The target is a DUF3127 domain-containing protein from Flavobacteriaceae.

Target sequence: MDITGKLHSVGETKTFDSGFQVQEFYLDLTRFNQMTGEKYSNHARFKIFNEKCNPDQYKVGDIIKVGFSINGKSFAKDDGSVGFAQDLVAYKIDFVREGINQPESQEPIEEDHDDLPF

Starting minibinder: GEEEELKEKLNAIAYVIYMNGKAGNVEELKREVREKAKEMVRKYPLGREFFRNFVKAVVKDGFLEEFMAEDYKDEIQEVKDFLLDLVEELQ

Backbone model:
């Protein structure tokens, strides 16, 4: 599965003595209504295991495409509740473009790019 | 080589512990870990040594404390004991 968004934040890689490594990063998937300017906030958190891909190569604000899978476990507990864990597991990151919104930019922005920041 | 393959097998075991621990499914954690560890030890001459070193690290490095679900923190010691017992079982 692929999704394109603006790099919001990158967590530090945690490395255990066992050799297992985990990193988190977030995409901003916020959308704008082109007619009204209305903002629909949305964020996704991704997990990276064992350095499968590297978000540290990009800057906060960059537009990136993330290849991921949905991984999860659930089970029914005796008390009627559900034990549940789910991750969006990133395995690939592609650069799309710089997402820096510069106040003095004179170049027109294509209207078909709903994921542009501001 | 064999050592890189063993590392990949241990990463798979660590992921099984991580995901089942987050879900609070201790019985599935034990079942999947046992199955994967037995296969690794059977297939690779160095499998026992690598699994022993892995378990030695996991029971001490805060891995289980980091990932076990809040409602299952009391089960952390049960999982540690299981892993240590499994090392002895596999020799």
């Amino acid at each position: 599965m692929d999704i394109t968004g603006k790099l919001h934040s990158v967590g530090e890689t945690k490395t255990f003595d066992s050799g297992f490594q985990v990193q988190e990063f977030y995409l901003d998937l916020t959308r704008f209504n082109q007619m009204t300017g209305e903002k629909y906030s949305n964020h996704a958190r991704f997990k990276i295991f064992n350095e499968k891909c590297n978000p540290d190569q990009y800057k906060v604000g960059d537009i990136i495409k993330v290849g991921f899978s949905i991984n999860g476990k659930s089970f029914a507990k005796d008390d009627g509740s559900v034990g549940f864990a789910q991750d969006l597991v990133a395995y690939k990151i592609d650069f799309v473009r710089e997402g820096i919104n510069q106040p003095e930019s004179q170049e027109p922005i294509e209207e078909d790019h709903d994921d542009l920041p501001f | 080589g064999e050592e890189e393959e063993l590392k990949e097998k241990l990463n798979a075991i660590a992921y099984v512990i991580y995901m089942n621990g987050k879900a609070g499914n201790v019985e599935e954690l034990k079942r999947e870990v046992r199955e994967k560890a037995k296969e690794m030890v059977r297939k690779y001459p160095l499998g026992r040594e690598f699994f022993r070193n892995f378990v030695k690290a996991v029971v001490k490095d805060g891995f289980l404390e980091e990932f076990m679900a809040e409602d299952y923190k009391d089960e952390i010691q049960e999982v540690k004991d299981f892993l240590l017992d499994l090392v002895e079982e596999l020799q």

Every structure and binding outcome here is a computed prediction, with no experimental measurement behind it.

## Candidate 1: K36I

K36I leaves computed binding about where it was. Neither lysine nor isoleucine at this site in the binder's second helix keeps contact with the target, which may be why losing the charge matters little. The starting design remains the baseline, the best design so far.

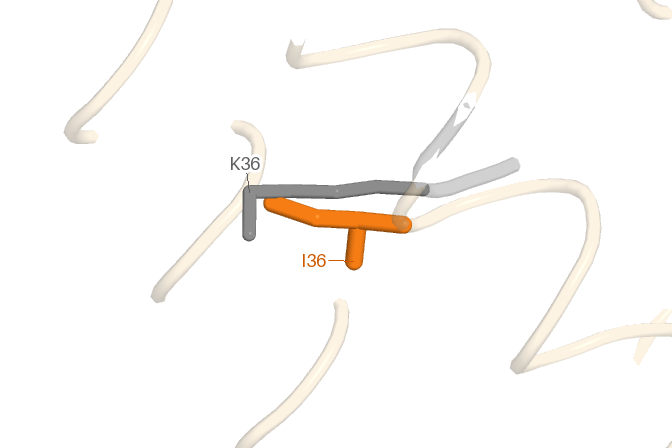
Close-up of K36I, with the old side chain in gray and the new in orange; target residues, blue in these views, are too distant to appear. In every panel, a dashed line is a polar contact in that particular model; the text goes by what most predictions agree on, which may be fewer bonds.

## Candidate 2: Y15F+G24A

With Y15F+G24A, the modelled interaction gets much weaker. In the baseline, the binder's first helix sets Tyr15 against target Phe49 and hydrogen-bonds it to target Asn71, while loop residue Gly24 grazes target Phe75. The candidate cannot be placed reliably on the target. Losing the tyrosine hydroxyl could be responsible, as could restricting a flexible glycine. Both replacements are dropped.

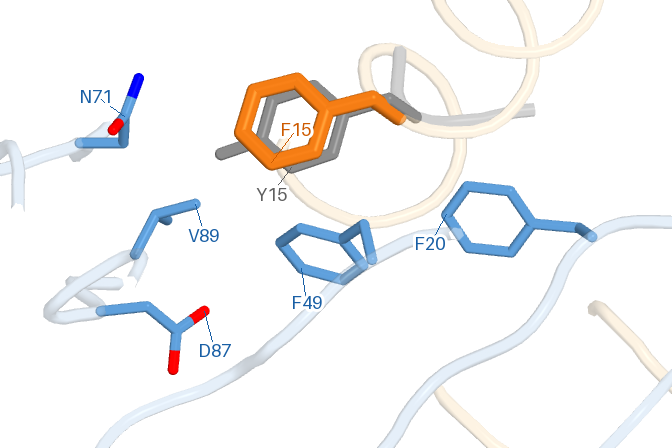
Y15F beside target Phe20, Phe49, Asn71, Asp87 and Val89.

## Candidate 3: A14S

A14S makes no real difference to predicted binding. Serine rests against target Phe20 as alanine did, so this first-helix position seems to accept a small polar group. Binder Asp61 gains a hydrogen bond to target Ser18 without evident benefit, and the baseline stands.

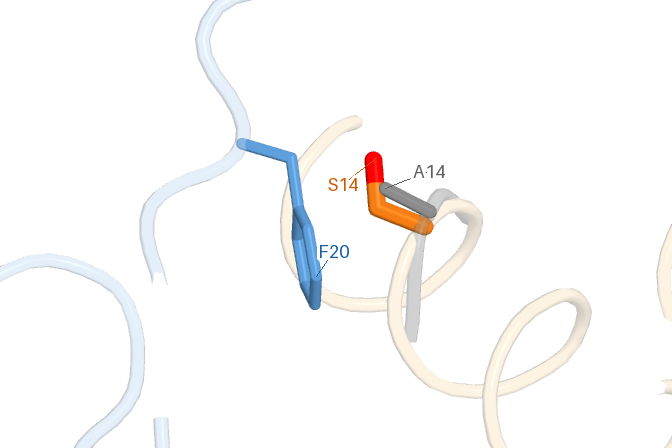
A14S next to target Phe20.

## Candidate 4: Y15W+D61I

Y15W+D61I scores far below the baseline and is discarded. Binder Asp61, in a loop, normally lies against target Phe16 and Asp17 and hydrogen-bonds to the backbone of Asp17 and Ser18. Isoleucine cannot make those side-chain bonds, and tryptophan puts a larger ring where binder Tyr15 reached target Asn71. Either could do the damage, and no dependable bound arrangement emerges to distinguish them.

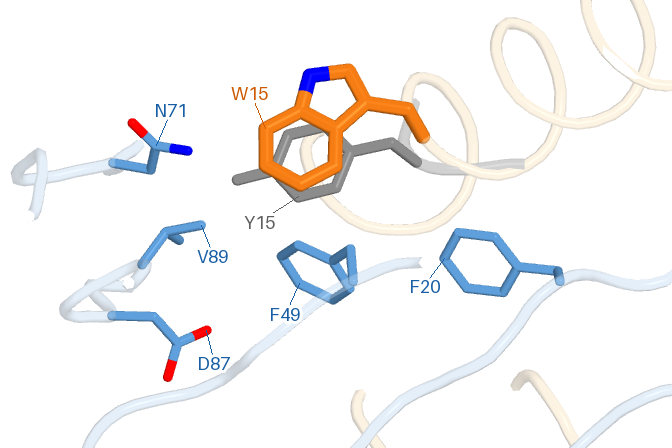
Y15W with target Phe20, Phe49, Asn71, Asp87 and Val89.

## Candidate 5: N11D

Computed binding holds level with N11D. Aspartate, similar in shape to asparagine, keeps this first-helix position against Asn50 in a target loop, and the added charge appears tolerated. The baseline keeps asparagine.

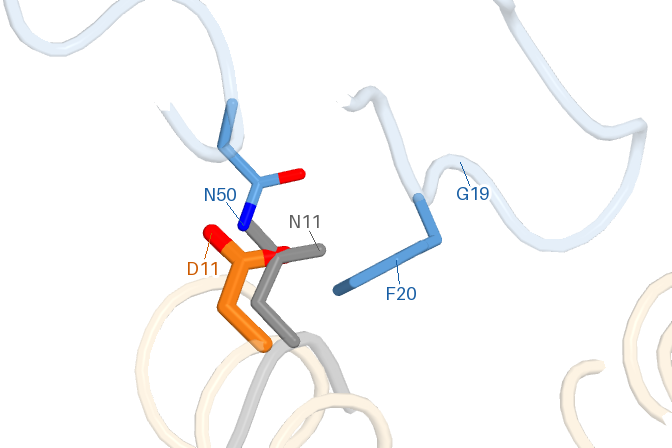
N11D near target Gly19, Phe20 and Asn50.

## Candidate 6: N25L+F63M

N25L+F63M scores on a par with the baseline. In the binder's loop, Leu25 retains the contact Asn25 made with target Phe75 and also reaches target Lys73. In the fourth helix, Met63 covers target Phe16 and Phe20 as Phe63 did. Both side chains suit nonpolar surfaces, but the pair offers no gain and is not kept.

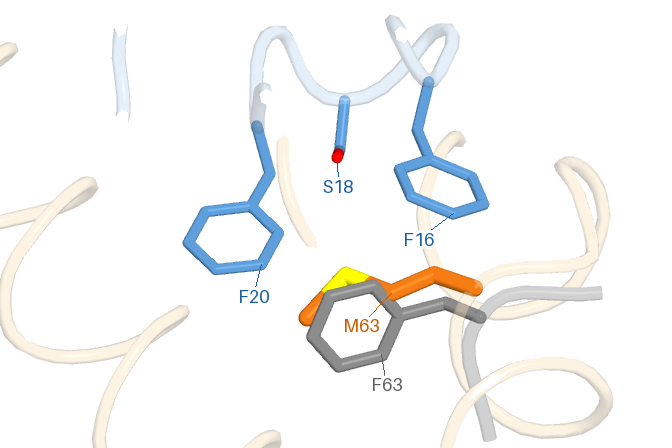
F63M alongside target Phe16, Ser18 and Phe20.

## Candidate 7: A23S

A23S is predicted to diminish binding. Ala23, at the end of the binder's first helix, sits against target Lys73, whereas serine meets target Phe75 instead. Binder Met19 loses target Gly72 and binder Asn25 loses target Phe75, although binder Tyr15 settles against target Asn71. A hydroxyl may fit poorly here and shift the surrounding packing. Alanine stays.

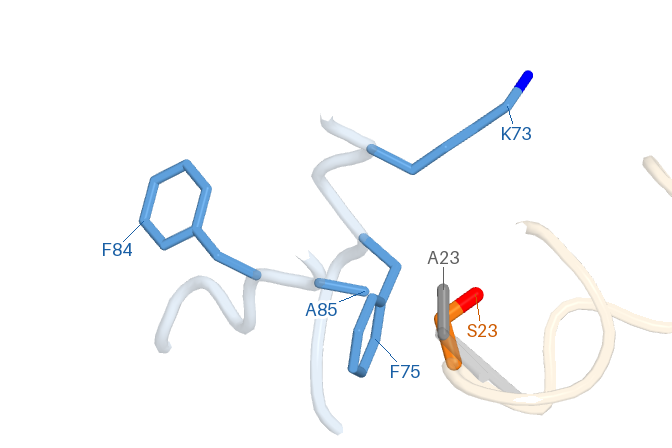
A23S among target Lys73, Phe75, Phe84 and Ala85.

## Candidate 8: K22R+G62D

The modelled interaction gets stronger with K22R+G62D, which becomes the baseline. Like lysine, Arg22 in the binder's first helix touches target Ala85 and forms a salt bridge with target Asp87, despite the nearby positive charge of target Lys47. Gly62 in the fourth helix only brushed target Phe16, and aspartate also comes just within reach of target Lys14.

Arginine's broad charged group may pair better with the target's acid, or Asp62 may benefit from the target's lysine, but neither is tested alone. Some contacts also fall away, including the bond from binder Asp61 to the backbone of target Ser18.

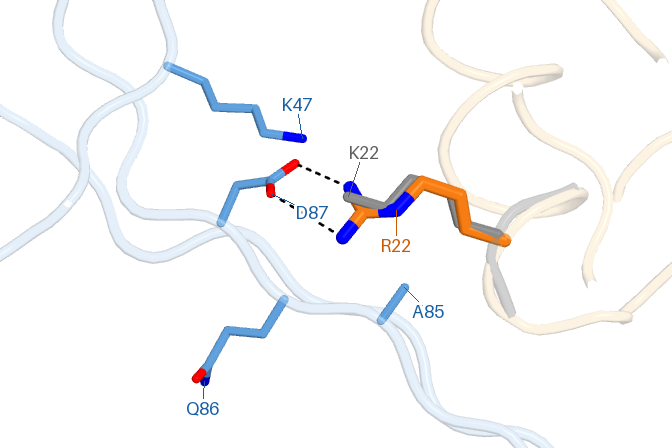
K22R with target Lys47, Ala85, Gln86 and Asp87.

## Candidate 9: F63M

On its own, F63M neither raises nor lowers computed binding appreciably. Binder Met63 stays against target Phe16 but gives up the contact phenylalanine had with target Phe20. A flexible hydrophobic side chain seems an adequate substitute for the ring. The baseline retains Phe63.

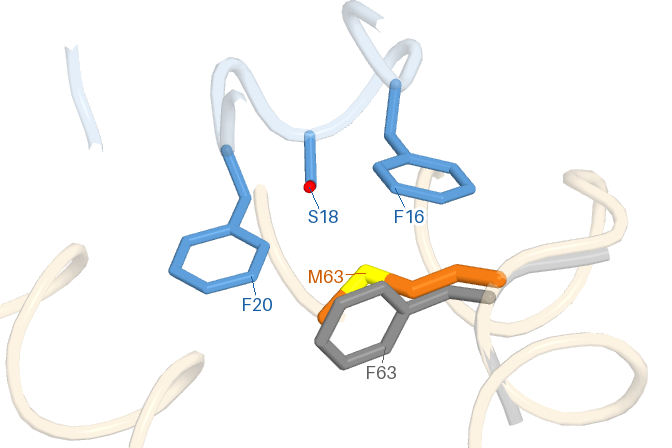
F63M facing target Phe16, Ser18 and Phe20.

## Candidate 10: V58L

Predicted binding is essentially unchanged by V58L. Valine and leucine at this site in the binder's third helix both merely skim target Ser18. A salt bridge appears elsewhere, between binder Asp71 and target Lys77, but the replacement is not adopted.

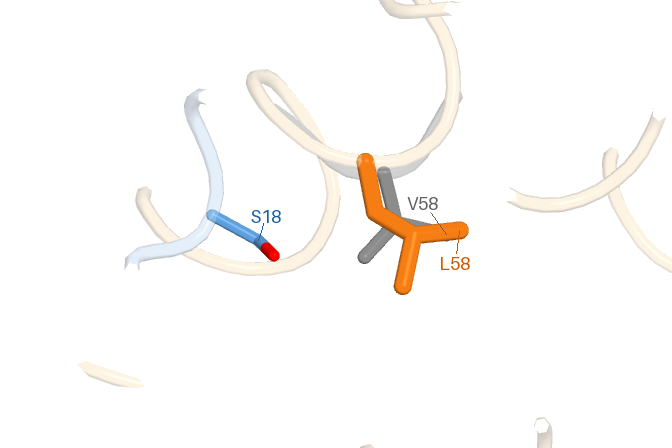
V58L near target Ser18.

## Candidate 11: Y72K

Computed binding goes up with Y72K, and the replacement is carried forward. Tyr72, in a binder loop, lay against target Lys77 and hydrogen-bonded to it. The new lysine makes no lasting target contact, and neighbouring binder Asp71 forms a salt bridge with that same target residue. Removing the ring may favor this pairing, but the bridge also appeared with V58L without a gain, so it is an incomplete explanation.

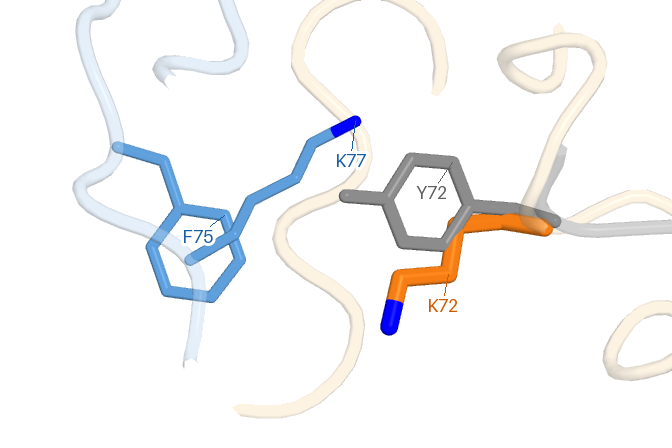
Y72K with target Phe75 and Lys77.

## Candidate 12: N11K+F63M

N11K+F63M scores about level with the baseline, which stands. Binder Lys11 still meets target Asn50, and binder Met63 keeps the contacts with target Phe16 and Phe20. The hydrogen bond from binder Tyr18 to target Asp87 disappears at no apparent net cost. Position 11 has now tolerated either charge, suggesting that its contact is not very selective.

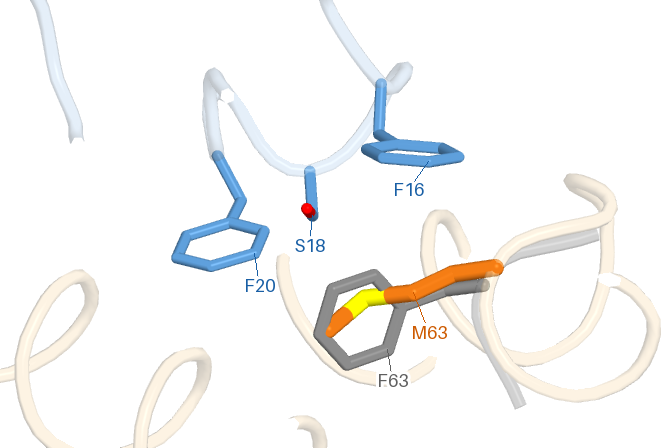
F63M beside target Phe16, Ser18 and Phe20.

## Candidate 13: G21A

G21A weakens the modelled interaction and is set aside. Neither glycine nor alanine at this first-helix position holds a target contact, though the salt bridge from binder Asp71 to target Lys77 is lost. The added methyl group might disturb the binder's own packing, but the contacts leave the cause open.

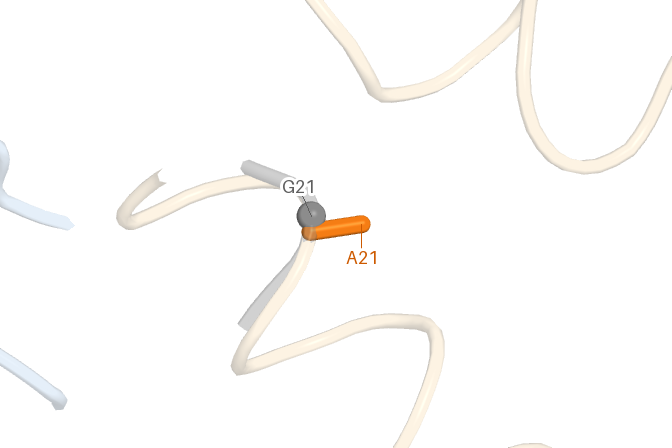
Close-up of G21A, with no target residue near enough to be drawn.

## Candidate 14: N11R+E66W

Computed binding drops sharply with N11R+E66W, so neither replacement is kept. Binder Arg11 preserves the contact with target Asn50. In the binder's fourth helix, Trp66 touches target Lys14 and Phe16 as glutamate did and extends to Val22, but it cannot form the salt bridge with Lys14. Binder Tyr18 also loses target Phe20 and Asp87, and binder Phe67 loses target Phe16. Given the earlier tolerance at position 11, E66W is the likelier cause, though it is not isolated.

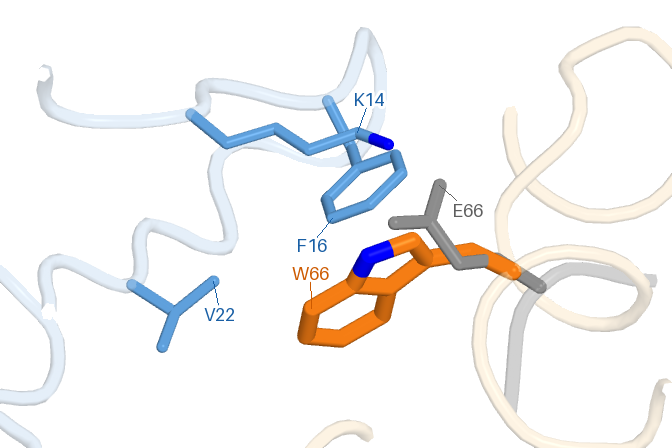
E66W against target Lys14, Phe16 and Val22.

## Candidate 15: L10P

L10P is predicted to boost binding and joins the baseline. Neither leucine nor proline at this site in the binder's first helix stays in touch with the target, and binder Tyr18 loses its hydrogen bond to target Asp87. The contacts do not explain the gain. Proline usually disrupts helices and might subtly reposition this one, but that is conjecture.

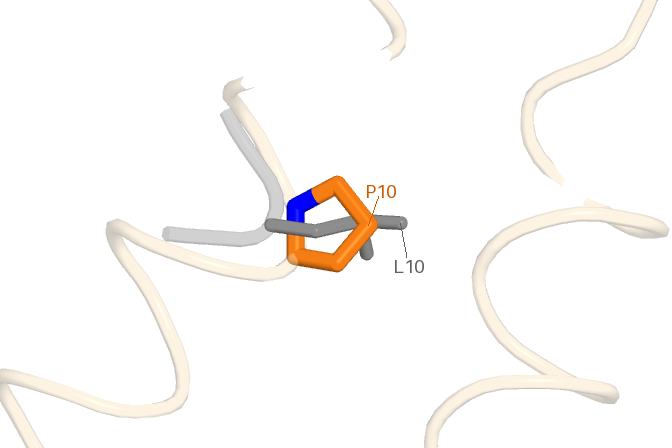
Close-up of L10P, with no target residue close enough to show.

## Candidate 16: A23Y

A23Y scores far below the baseline. Binder Ala23 is by now tucked against target Lys73 and Phe84, while tyrosine lies against Phe75 and Ala85 instead. Binder Tyr18 loses target Phe20 and Phe49, and binder Met19 loses target Gly72, although binder Glu28 gains a salt bridge with target Lys73. The ring probably displaces the helix. Together with A23S, this suggests a site suited to a side chain both small and nonpolar, and alanine is retained.

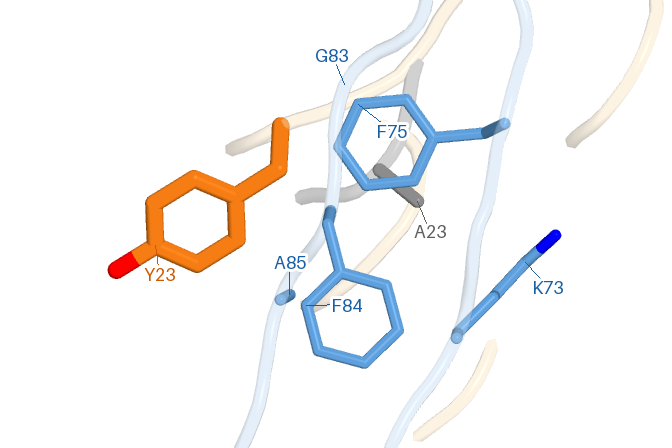
A23Y amid target Lys73, Phe75, Gly83, Phe84 and Ala85.

## Candidate 17: G24F+E66V

The modelled interaction becomes far weaker with G24F+E66V, and the pair is dropped. Binder Phe24 loses even glycine's slight contact with target Phe75. Binder Val66 keeps target Phe16 but loses Lys14 and its salt bridge. Binder Ala23 moves from target Lys73 and Phe84 to Phe75, and binder Asp71 no longer pairs with target Lys77. Either a distorted loop or the missing charge at position 66 could account for the decline.

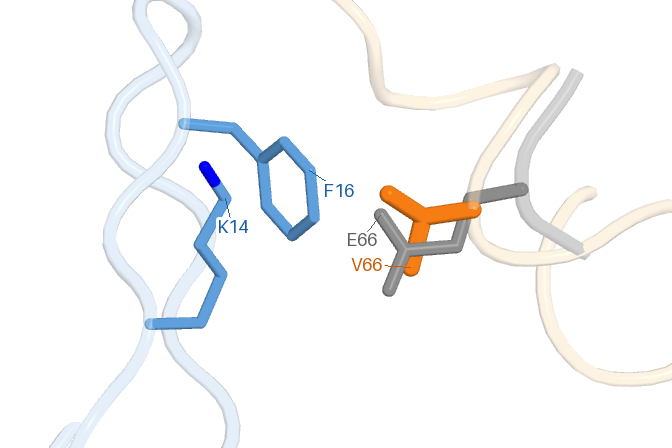
E66V with target Lys14 and Phe16.

## Candidate 18: M19N

With M19N, computed binding goes down steeply. Met19, in the binder's first helix, lies across target Gly72 and Ala85, whereas the shorter, polar asparagine only grazes Gly72 and Lys73. Binder Ala23 again trades target Lys73 and Phe84 for Phe75. Binder Tyr18 regains its bond to target Asp87 and binder Arg22 reaches target Gln86, but these do not compensate. Methionine's long nonpolar chain probably fills the space above the small target residues, and it stays.

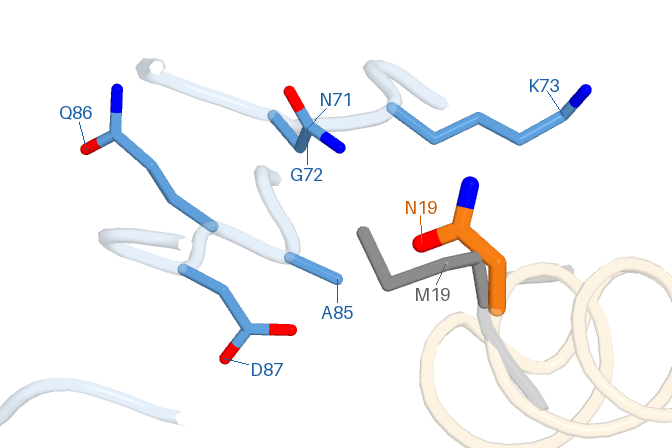
M19N near target Asn71, Gly72, Lys73, Ala85, Gln86 and Asp87.

## What the predictions favor

The best design is candidate 15, carrying L10P+K22R+G62D+Y72K. It scores far above the starting design, and its interface is modelled with confidence.

Final sequence: GEEEELKEKPNAIAYVIYMNGRAGNVEELKREVREKAKEMVRKYPLGREFFRNFVKAVVKDDFLEEFMAEDKKDEIQEVKDFLLDLVEELQ

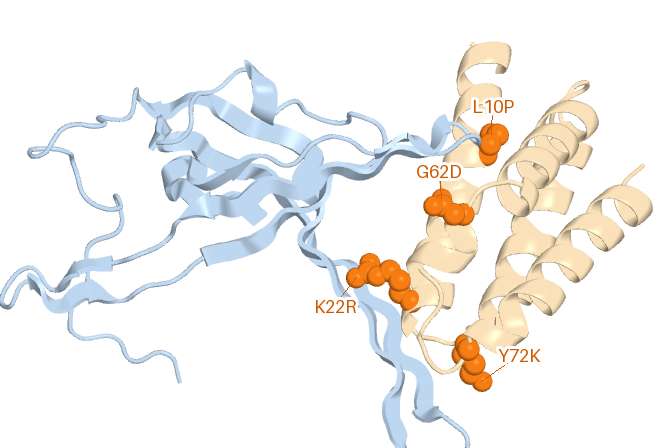
The final complex, with the target in pale blue, the binder in pale orange and side chains that differ from the start as orange spheres.

The predictions favor nonpolar coverage of the target's strands. In the binder's first helix, the clearest preferences are a long hydrophobic Met19 over target Gly72 and Ala85 and a small Ala23 against target Lys73 and Phe84. Binder Tyr15 and Tyr18 cover target Phe20 and Phe49 and hydrogen-bond to Asn71 and Lys47, respectively. In the fourth helix, Phe63 and Phe67 cover target Phe16, with methionine an acceptable alternative at 63.

Around this packing, the favored design matches the target's charges. Binder Arg22 pairs with target Asp87, while the binder's acids meet target lysines: Asp62 and Glu66 with Lys14, Glu32 with Lys73, and Asp71 with Lys77. Binder Asp61 hydrogen-bonds to the backbone of target Asp17. Binder Pro10 and Lys72 improve predicted binding without steady contacts of their own, so they offer no general rule.

The predictions argue against a short polar residue at binder position 19, serine or a bulky ring at 23, and alanine in place of Gly21. Binder Tyr15, Gly24, Asp61 and Glu66 also look worth preserving, although the evidence comes only from paired replacements. Binder positions 11, 14, 36 and 58 tolerate the modest changes described, with no predicted gain.